Q: The target is a bacterial HTH arsR-type domain-containing protein, possibly just one domain of it: MKTPKQLERYFKGAANHHRIAILSLVERQNGATVEKIAAVLGANFKTISQHTKVLVQAGLLNKSYRGRQVHHSLSPYGQSFIRFMKTF

The starting design is a 90-residue minibinder: MISLSSLSSSSNSKYSKALKLFYELFMMMKKLSKRLKKKARRLYKKFEKMSPEVQLEAAGIFMQMILSGTDEEKEMEKEIKKLEKLAKKY

The predicted pose of the binder on its target:
């Protein structure tokens, strides 16, 4: 799979590389929290929190709660999206 | 006969597949008015017949709409207008 930044440039900047990176990470690390995603991607918590919220609203991520922690997984649509992006 | 379209056949296959997938995801995932759905379908059919570069650009606009967290009519119409402009350019 091309990197999220390569994909963003490949699609002429139409796609946000953070959102692609988040979906790719959650595909590899099912159940990731915002804190984990932010740490792995080297991005600040607020930025990642905003992107994950958008991806949940878009229907690409699902939330589940374990106590007070929010864990993220790919929806079936998110899985289809990332699986296709791996063919690039 | 090796034509320009034949040389982009493998790239065109990827771009055509990207366009199709992102269009289909957009249509399934977004809550759109019948008017906007009809516009998007008509535009997709036009892009299907266009060059790989145009297909890639159109696929990117559909991808942006998929990755957005809004079904707001004004925002979706703004993105569809970008598709209309792209289709008229070529």

What is the site like?

A: It is mostly helical and rich in aromatics, including target Y10, F11, Y77, F81 and F84, with F88 in a loop. The binder meets it mainly through helices 2 and 4. All structures and outcomes here are model predictions, not experimental results.

Q: What does M28->Q + D71->Q do to the starting binder?

A: Predicted binding is greatly improved, and this mutant becomes the running best. In helix 2, Q28 lies against target Y77 as methionine did. Loop residue D71 had no lasting contact, whereas Q71 rests on target Q57 and hydrogen-bonds to its backbone. An amide can donate such a bond and a carboxylate cannot, which may help, though neither mutation is tested alone here.

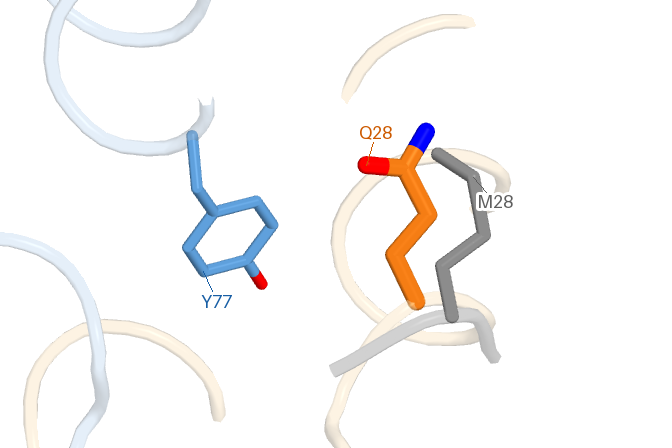
Binder M28->Q beside target Y77, with the old side chain gray, the new one orange and target residues blue. Dashes in these pictures mark polar contacts in a single prediction; the text follows the consensus of the predictions, so the two can differ.

Q: Building on that, what about L56->K + M63->A in helix 4?

A: Predicted binding is reduced, so neither is kept. L56 lay against target Y10 and F11, while lysine meets F88 as the binder repositions. A63 keeps target F11 and F81 but lacks methionine's reach to A14 and M85. Several contacts with target Y77 also go. Either loss of hydrophobic surface could matter.

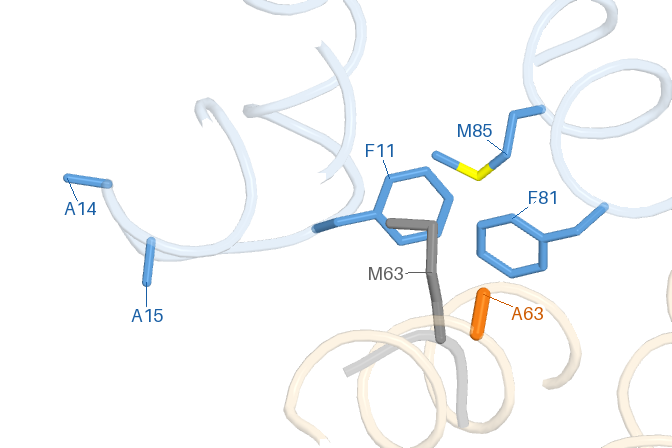
Binder M63->A with target F11, A14, A15, F81 and M85.

Q: And A18->I + G60->I?

A: This pair improves predicted binding and becomes the running best. In helix 2, A18 touched target F11 and F88; in the altered pose, I18 touches F11 and F84. In helix 4, G60 only grazed the target, but I60 sits against its Y10 and F11. Larger hydrophobic side chains plausibly fill space beside these rings. Binder K14 also gains a hydrogen bond to target T87.

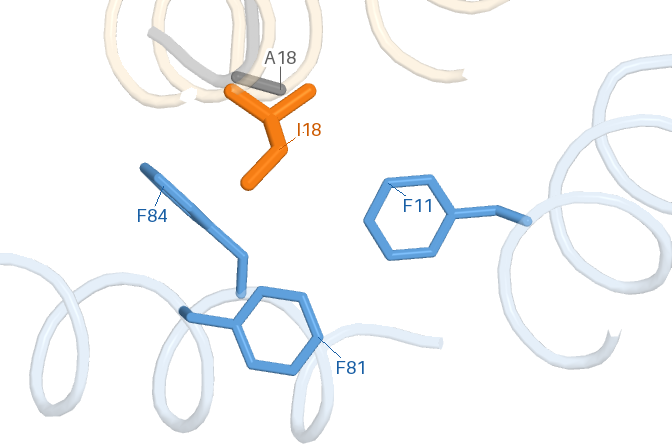
Binder A18->I with target F11, F81 and F84, the old binder overlaid on the new pose.

Q: How does F47->L + L56->K fare?

A: It reduces predicted binding. Binder position 47, in helix 3, makes no lasting target contact with either side chain. Position 56 trades target L7 and F11 for F84 and F88, and the repositioned binder loses K14's hydrogen bond. A charged side chain may suit these rings poorly, although F47->L could also affect the binder's own fold.

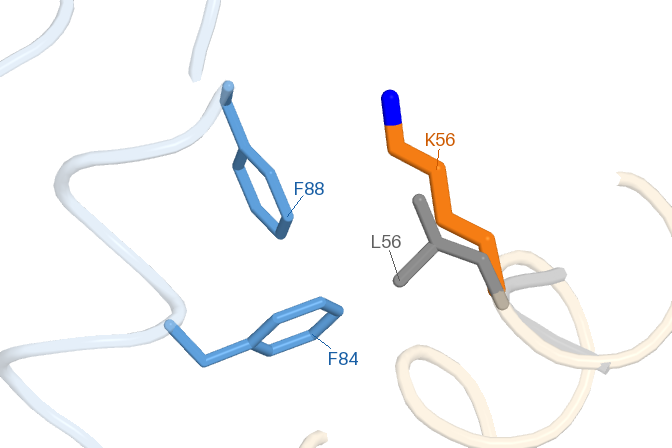
Binder L56->K with target F84 and F88, the old binder overlaid on the new pose.

Q: What happens with L21->E + I60->G?

A: Predicted binding is reduced. In helix 2, L21 lay against target Y77, S80 and F81, while E21 meets F84 in a changed pose. Glycine gives up I60's hold on target Y10 and F11. That lost hydrophobic cover is a likely cost, but the glutamate's share is unknown.

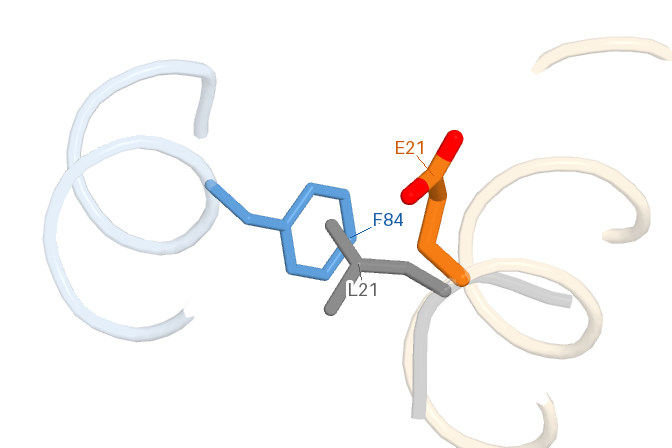
Binder L21->E with target F84, the old binder overlaid on the new pose.

Q: And L21->I + I60->G + Q71->D?

A: The reduction in predicted binding is large, and the running best stands. Position 21 again moves to target F84, and G60 only brushes Y10 and F11. Keeping position 21 hydrophobic does not rescue the glycine mutant. Both Q71 and D71 merely graze target Q57 here, so the contacts do not explain the steeper drop.

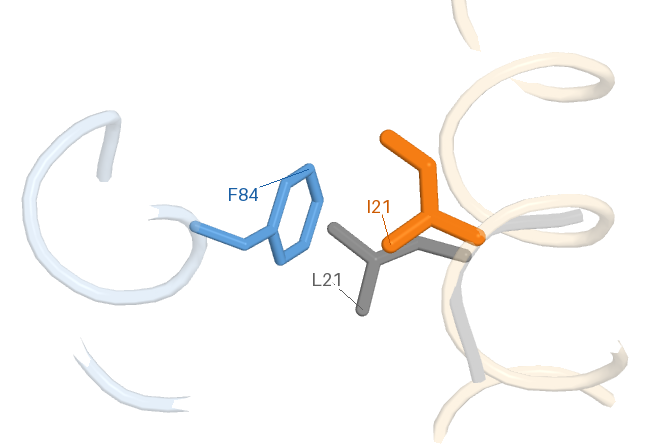
Binder L21->I with target F84, the old binder overlaid on the new pose.

Q: What comes of S8->A + L21->N + M63->A?

A: Predicted binding is improved, and all three carry forward in the running best. Position 8, in helix 1, stays off the interface. N21 leaves target Y77, S80 and F81 for F84. M63 touched target F11, A14 and A15, while A63 touches F11 and F81. The binder settles differently, with I18 gaining target T87 and F88, and F22 gaining F84. Smaller side chains may permit this fit. M63->A also appeared in a rejected mutant, so its value may depend on the surrounding residues.

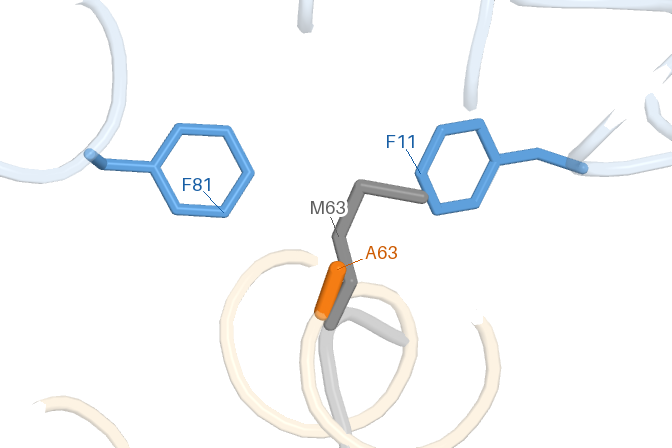
Binder M63->A with target F11 and F81, the old binder overlaid on the new pose.

Q: From there, what does S5->A + L56->K give?

A: Reduced predicted binding. Position 5, in helix 1, is away from the interface before and after. L56 now rests on target F88; lysine touches both F84 and F88, but the binder moves and I18 loses target T87 and F88. Every mutant with K56 so far has done worse, suggesting that leucine suits this aromatic surface better.

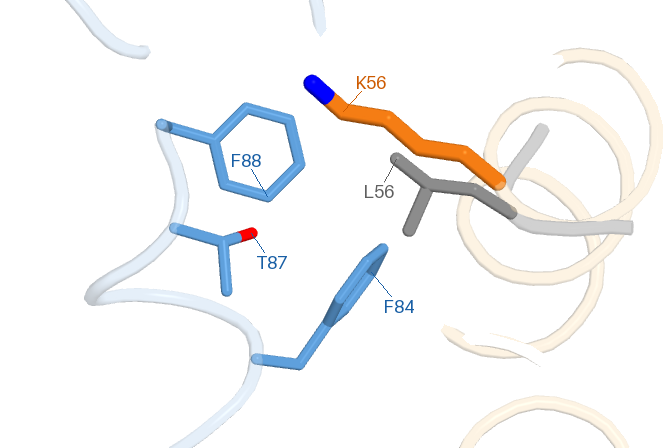
Binder L56->K with target F84, T87 and F88, the old binder overlaid on the new pose.

Q: What about F22->D + L25->Y + L67->W?

A: Predicted binding is sharply reduced, and the binder cannot be placed reliably, so its new contacts are unknown. In helix 2, F22 lay among target F81, F84, M85 and F88, and L25 against Y77, S80, F81 and F84. In helix 4, L67 fitted against target N16, I20 and F81. Aspartate would put a charge in a hydrophobic patch, and the larger rings may crowd their sites.

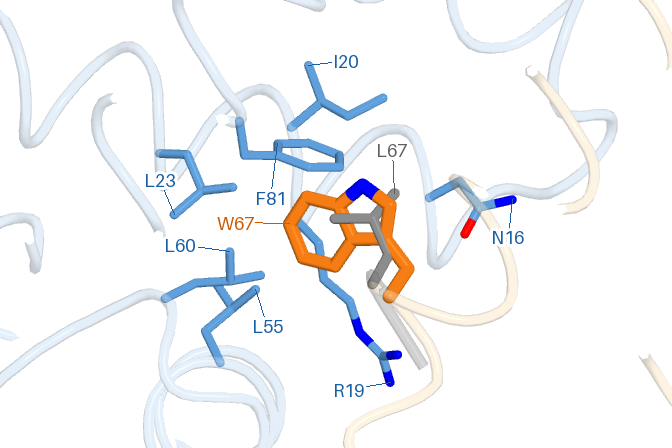
Binder L67->W overlaid on the earlier pose, with target N16, R19, I20, L23, L55, L60 and F81.

Q: And F22->H + L56->T?

A: These greatly reduce predicted binding. H22 keeps target F84 and F88 but loses F81 and M85, and T56 no longer holds on to F88. Both replacements are smaller and more polar, so they probably cover this hydrophobic patch less well.

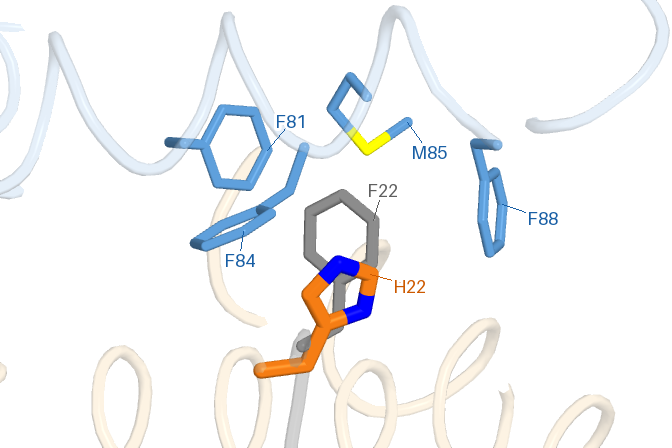
Binder F22->H with target F81, F84, M85 and F88.

Q: How about F22->R + Q64->L + L67->F?

A: Predicted binding is strongly reduced, with no dependable pose from which to read contacts. In helix 4, Q64 lay against target F11 and hydrogen-bonded to its backbone, which a leucine side chain cannot do. Arginine brings charge to F22's hydrophobic site, and phenylalanine may fit L67's space badly. Their effects cannot be separated.

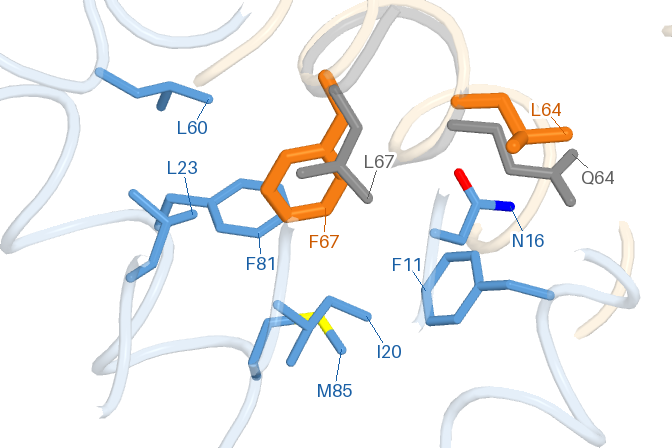
Binder L67->F + Q64->L overlaid on the earlier pose, with target F11, N16, I20, L23, L60, F81 and M85.

Q: What does L56->K + Q64->E do?

A: It leaves predicted binding reduced. Glutamate cannot donate Q64's hydrogen bond and only skims target Y10, F11, K12 and N16. K56 again touches target F84 and F88, while binder I18 loses T87 and F88. The rearrangement resembles that of S5->A + L56->K, so the lysine may account for much of it.

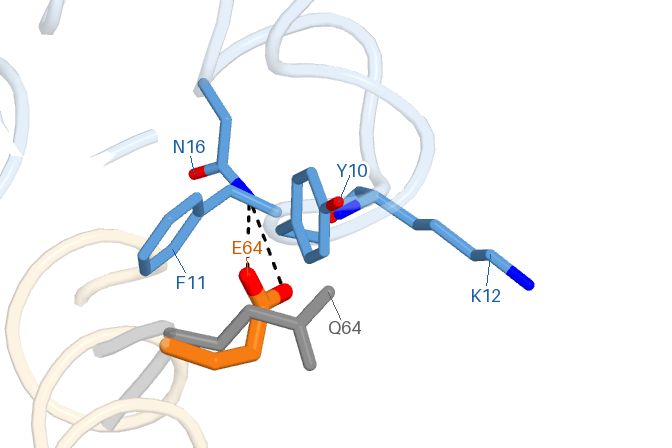
Binder Q64->E with target Y10, F11, K12 and N16.

Q: And N21->D + L25->V?

A: There is a large reduction in predicted binding. D21 moves from target F84 to Y77 and hydrogen-bonds to S80. V25 keeps target Y77 but loses S80, F81, F84 and the backbone hydrogen bond to Y77. Valine is shorter and less favorable in helices, and the new polar contact apparently does not make up for the losses in this changed pose.

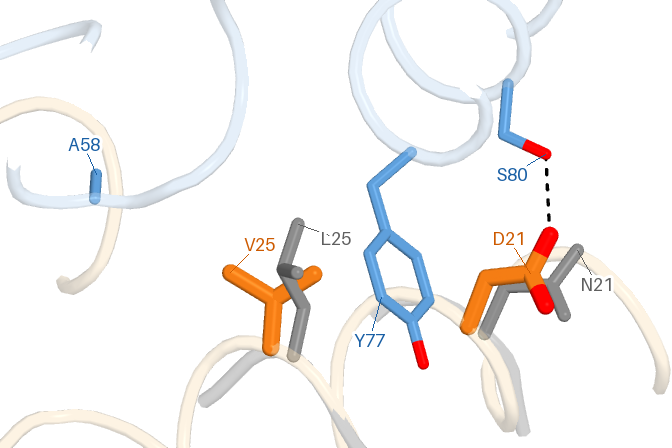
Binder L25->V + N21->D with target A58, Y77 and S80, the old binder overlaid on the new pose.

Q: What is the result of N21->L + Q28->I?

A: Predicted binding is reduced. L21 touches target F84 as asparagine did, and I28 rests on Y77, which Q28 now only grazed. Elsewhere, binder L25 loses its hydrogen bond to Y77, I66 loses Y77, and I60 loses F88. Adding hydrophobic side chains here may disturb the neighboring contacts.

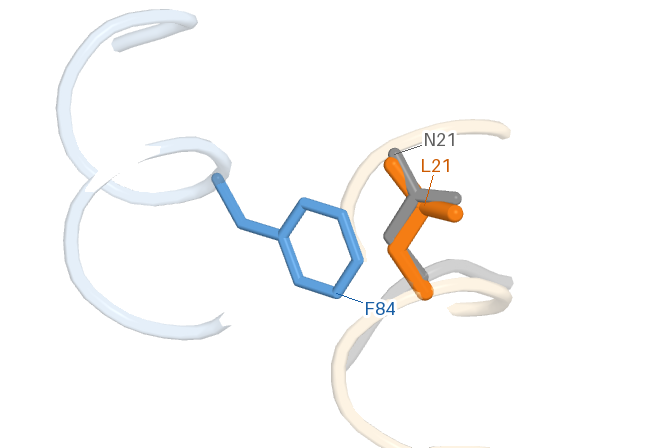
Binder N21->L with target F84.

Q: How does L56->F + A63->G turn out?

A: Predicted binding is reduced with this pair. F56 keeps target F88 and adds Y10, but G63 hardly reaches F11 and F81. Removing alanine's methyl group may leave a gap and loosen helix 4, though the phenylalanine could also be responsible.

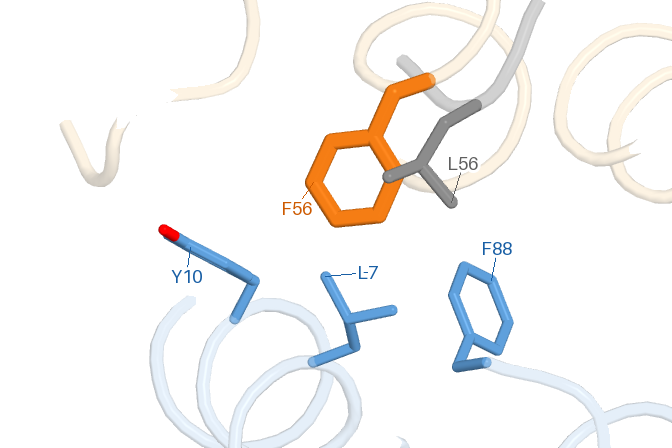
Binder L56->F with target L7, Y10 and F88.

Q: And L67->F + S68->A?

A: Predicted binding is heavily reduced, and the binder's placement is uncertain. Its neighbor S68 only brushed target R19 and V54, whereas L67 fitted against N16, I20 and F81, with a backbone hydrogen bond to R19. Every mutant with a ring at 67 lacks a reliable pose, suggesting a space shaped for leucine, although that change never occurs alone.

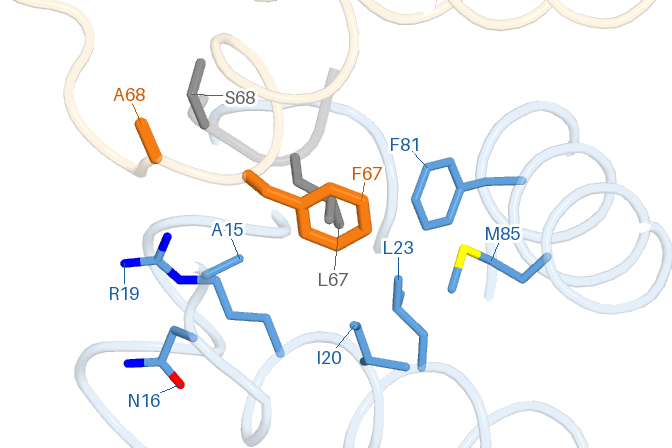
Binder L67->F + S68->A with target A15, N16, R19, I20, L23, F81 and M85.

Q: Which design is best overall?

A: The running best reached with S8->A + L21->N + M63->A, which also carries M28->Q + D71->Q and A18->I + G60->I. Its predicted binding is greatly improved over the start, and its interface is modelled with confidence.

Its sequence is: MISLSSLASSSNSKYSKILKNFYELFMQMKKLSKRLKKKARRLYKKFEKMSPEVQLEAAIIFAQMILSGTQEEKEMEKEIKKLEKLAKKY

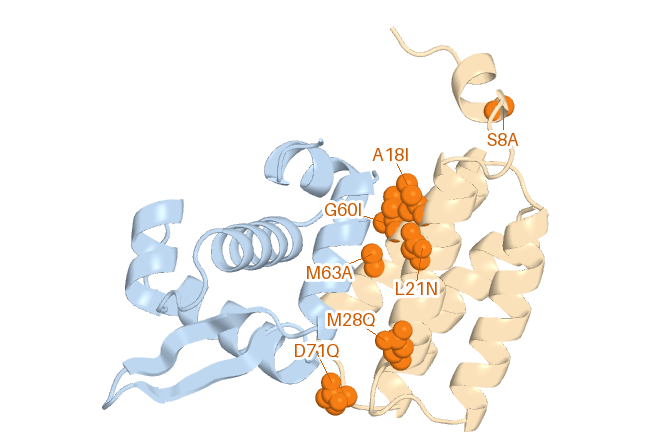
The final complex, with the target pale blue, the binder pale orange and side chains that differ from the start as orange spheres.

Q: What does this target want from a binder?

A: The predictions favor well-fitted hydrophobic side chains over its aromatic surface. On binder helix 2, that means I18 against target T87 and F88, F22 among F81, F84, M85 and F88, and L25 beside Y77 and F81. On helix 4, it means L56 at target F88, I60 at Y10 and F11, a small A63 at F11 and F81, I66 at L60 and Y77, and L67 at I20 and F81. Neutral amides complete the interface: binder N21 rests on target F84, while Q64 and Q71 hydrogen-bond to the backbone at F11 and Q57.

The predictions disfavor mutants with charged or polar residues at binder positions 22 and 56, acids at 21 and 64, valine or tyrosine at 25, glycine at 60 or 63, and aromatic rings at 67. Because the mutations come in groups, these preferences remain inferences.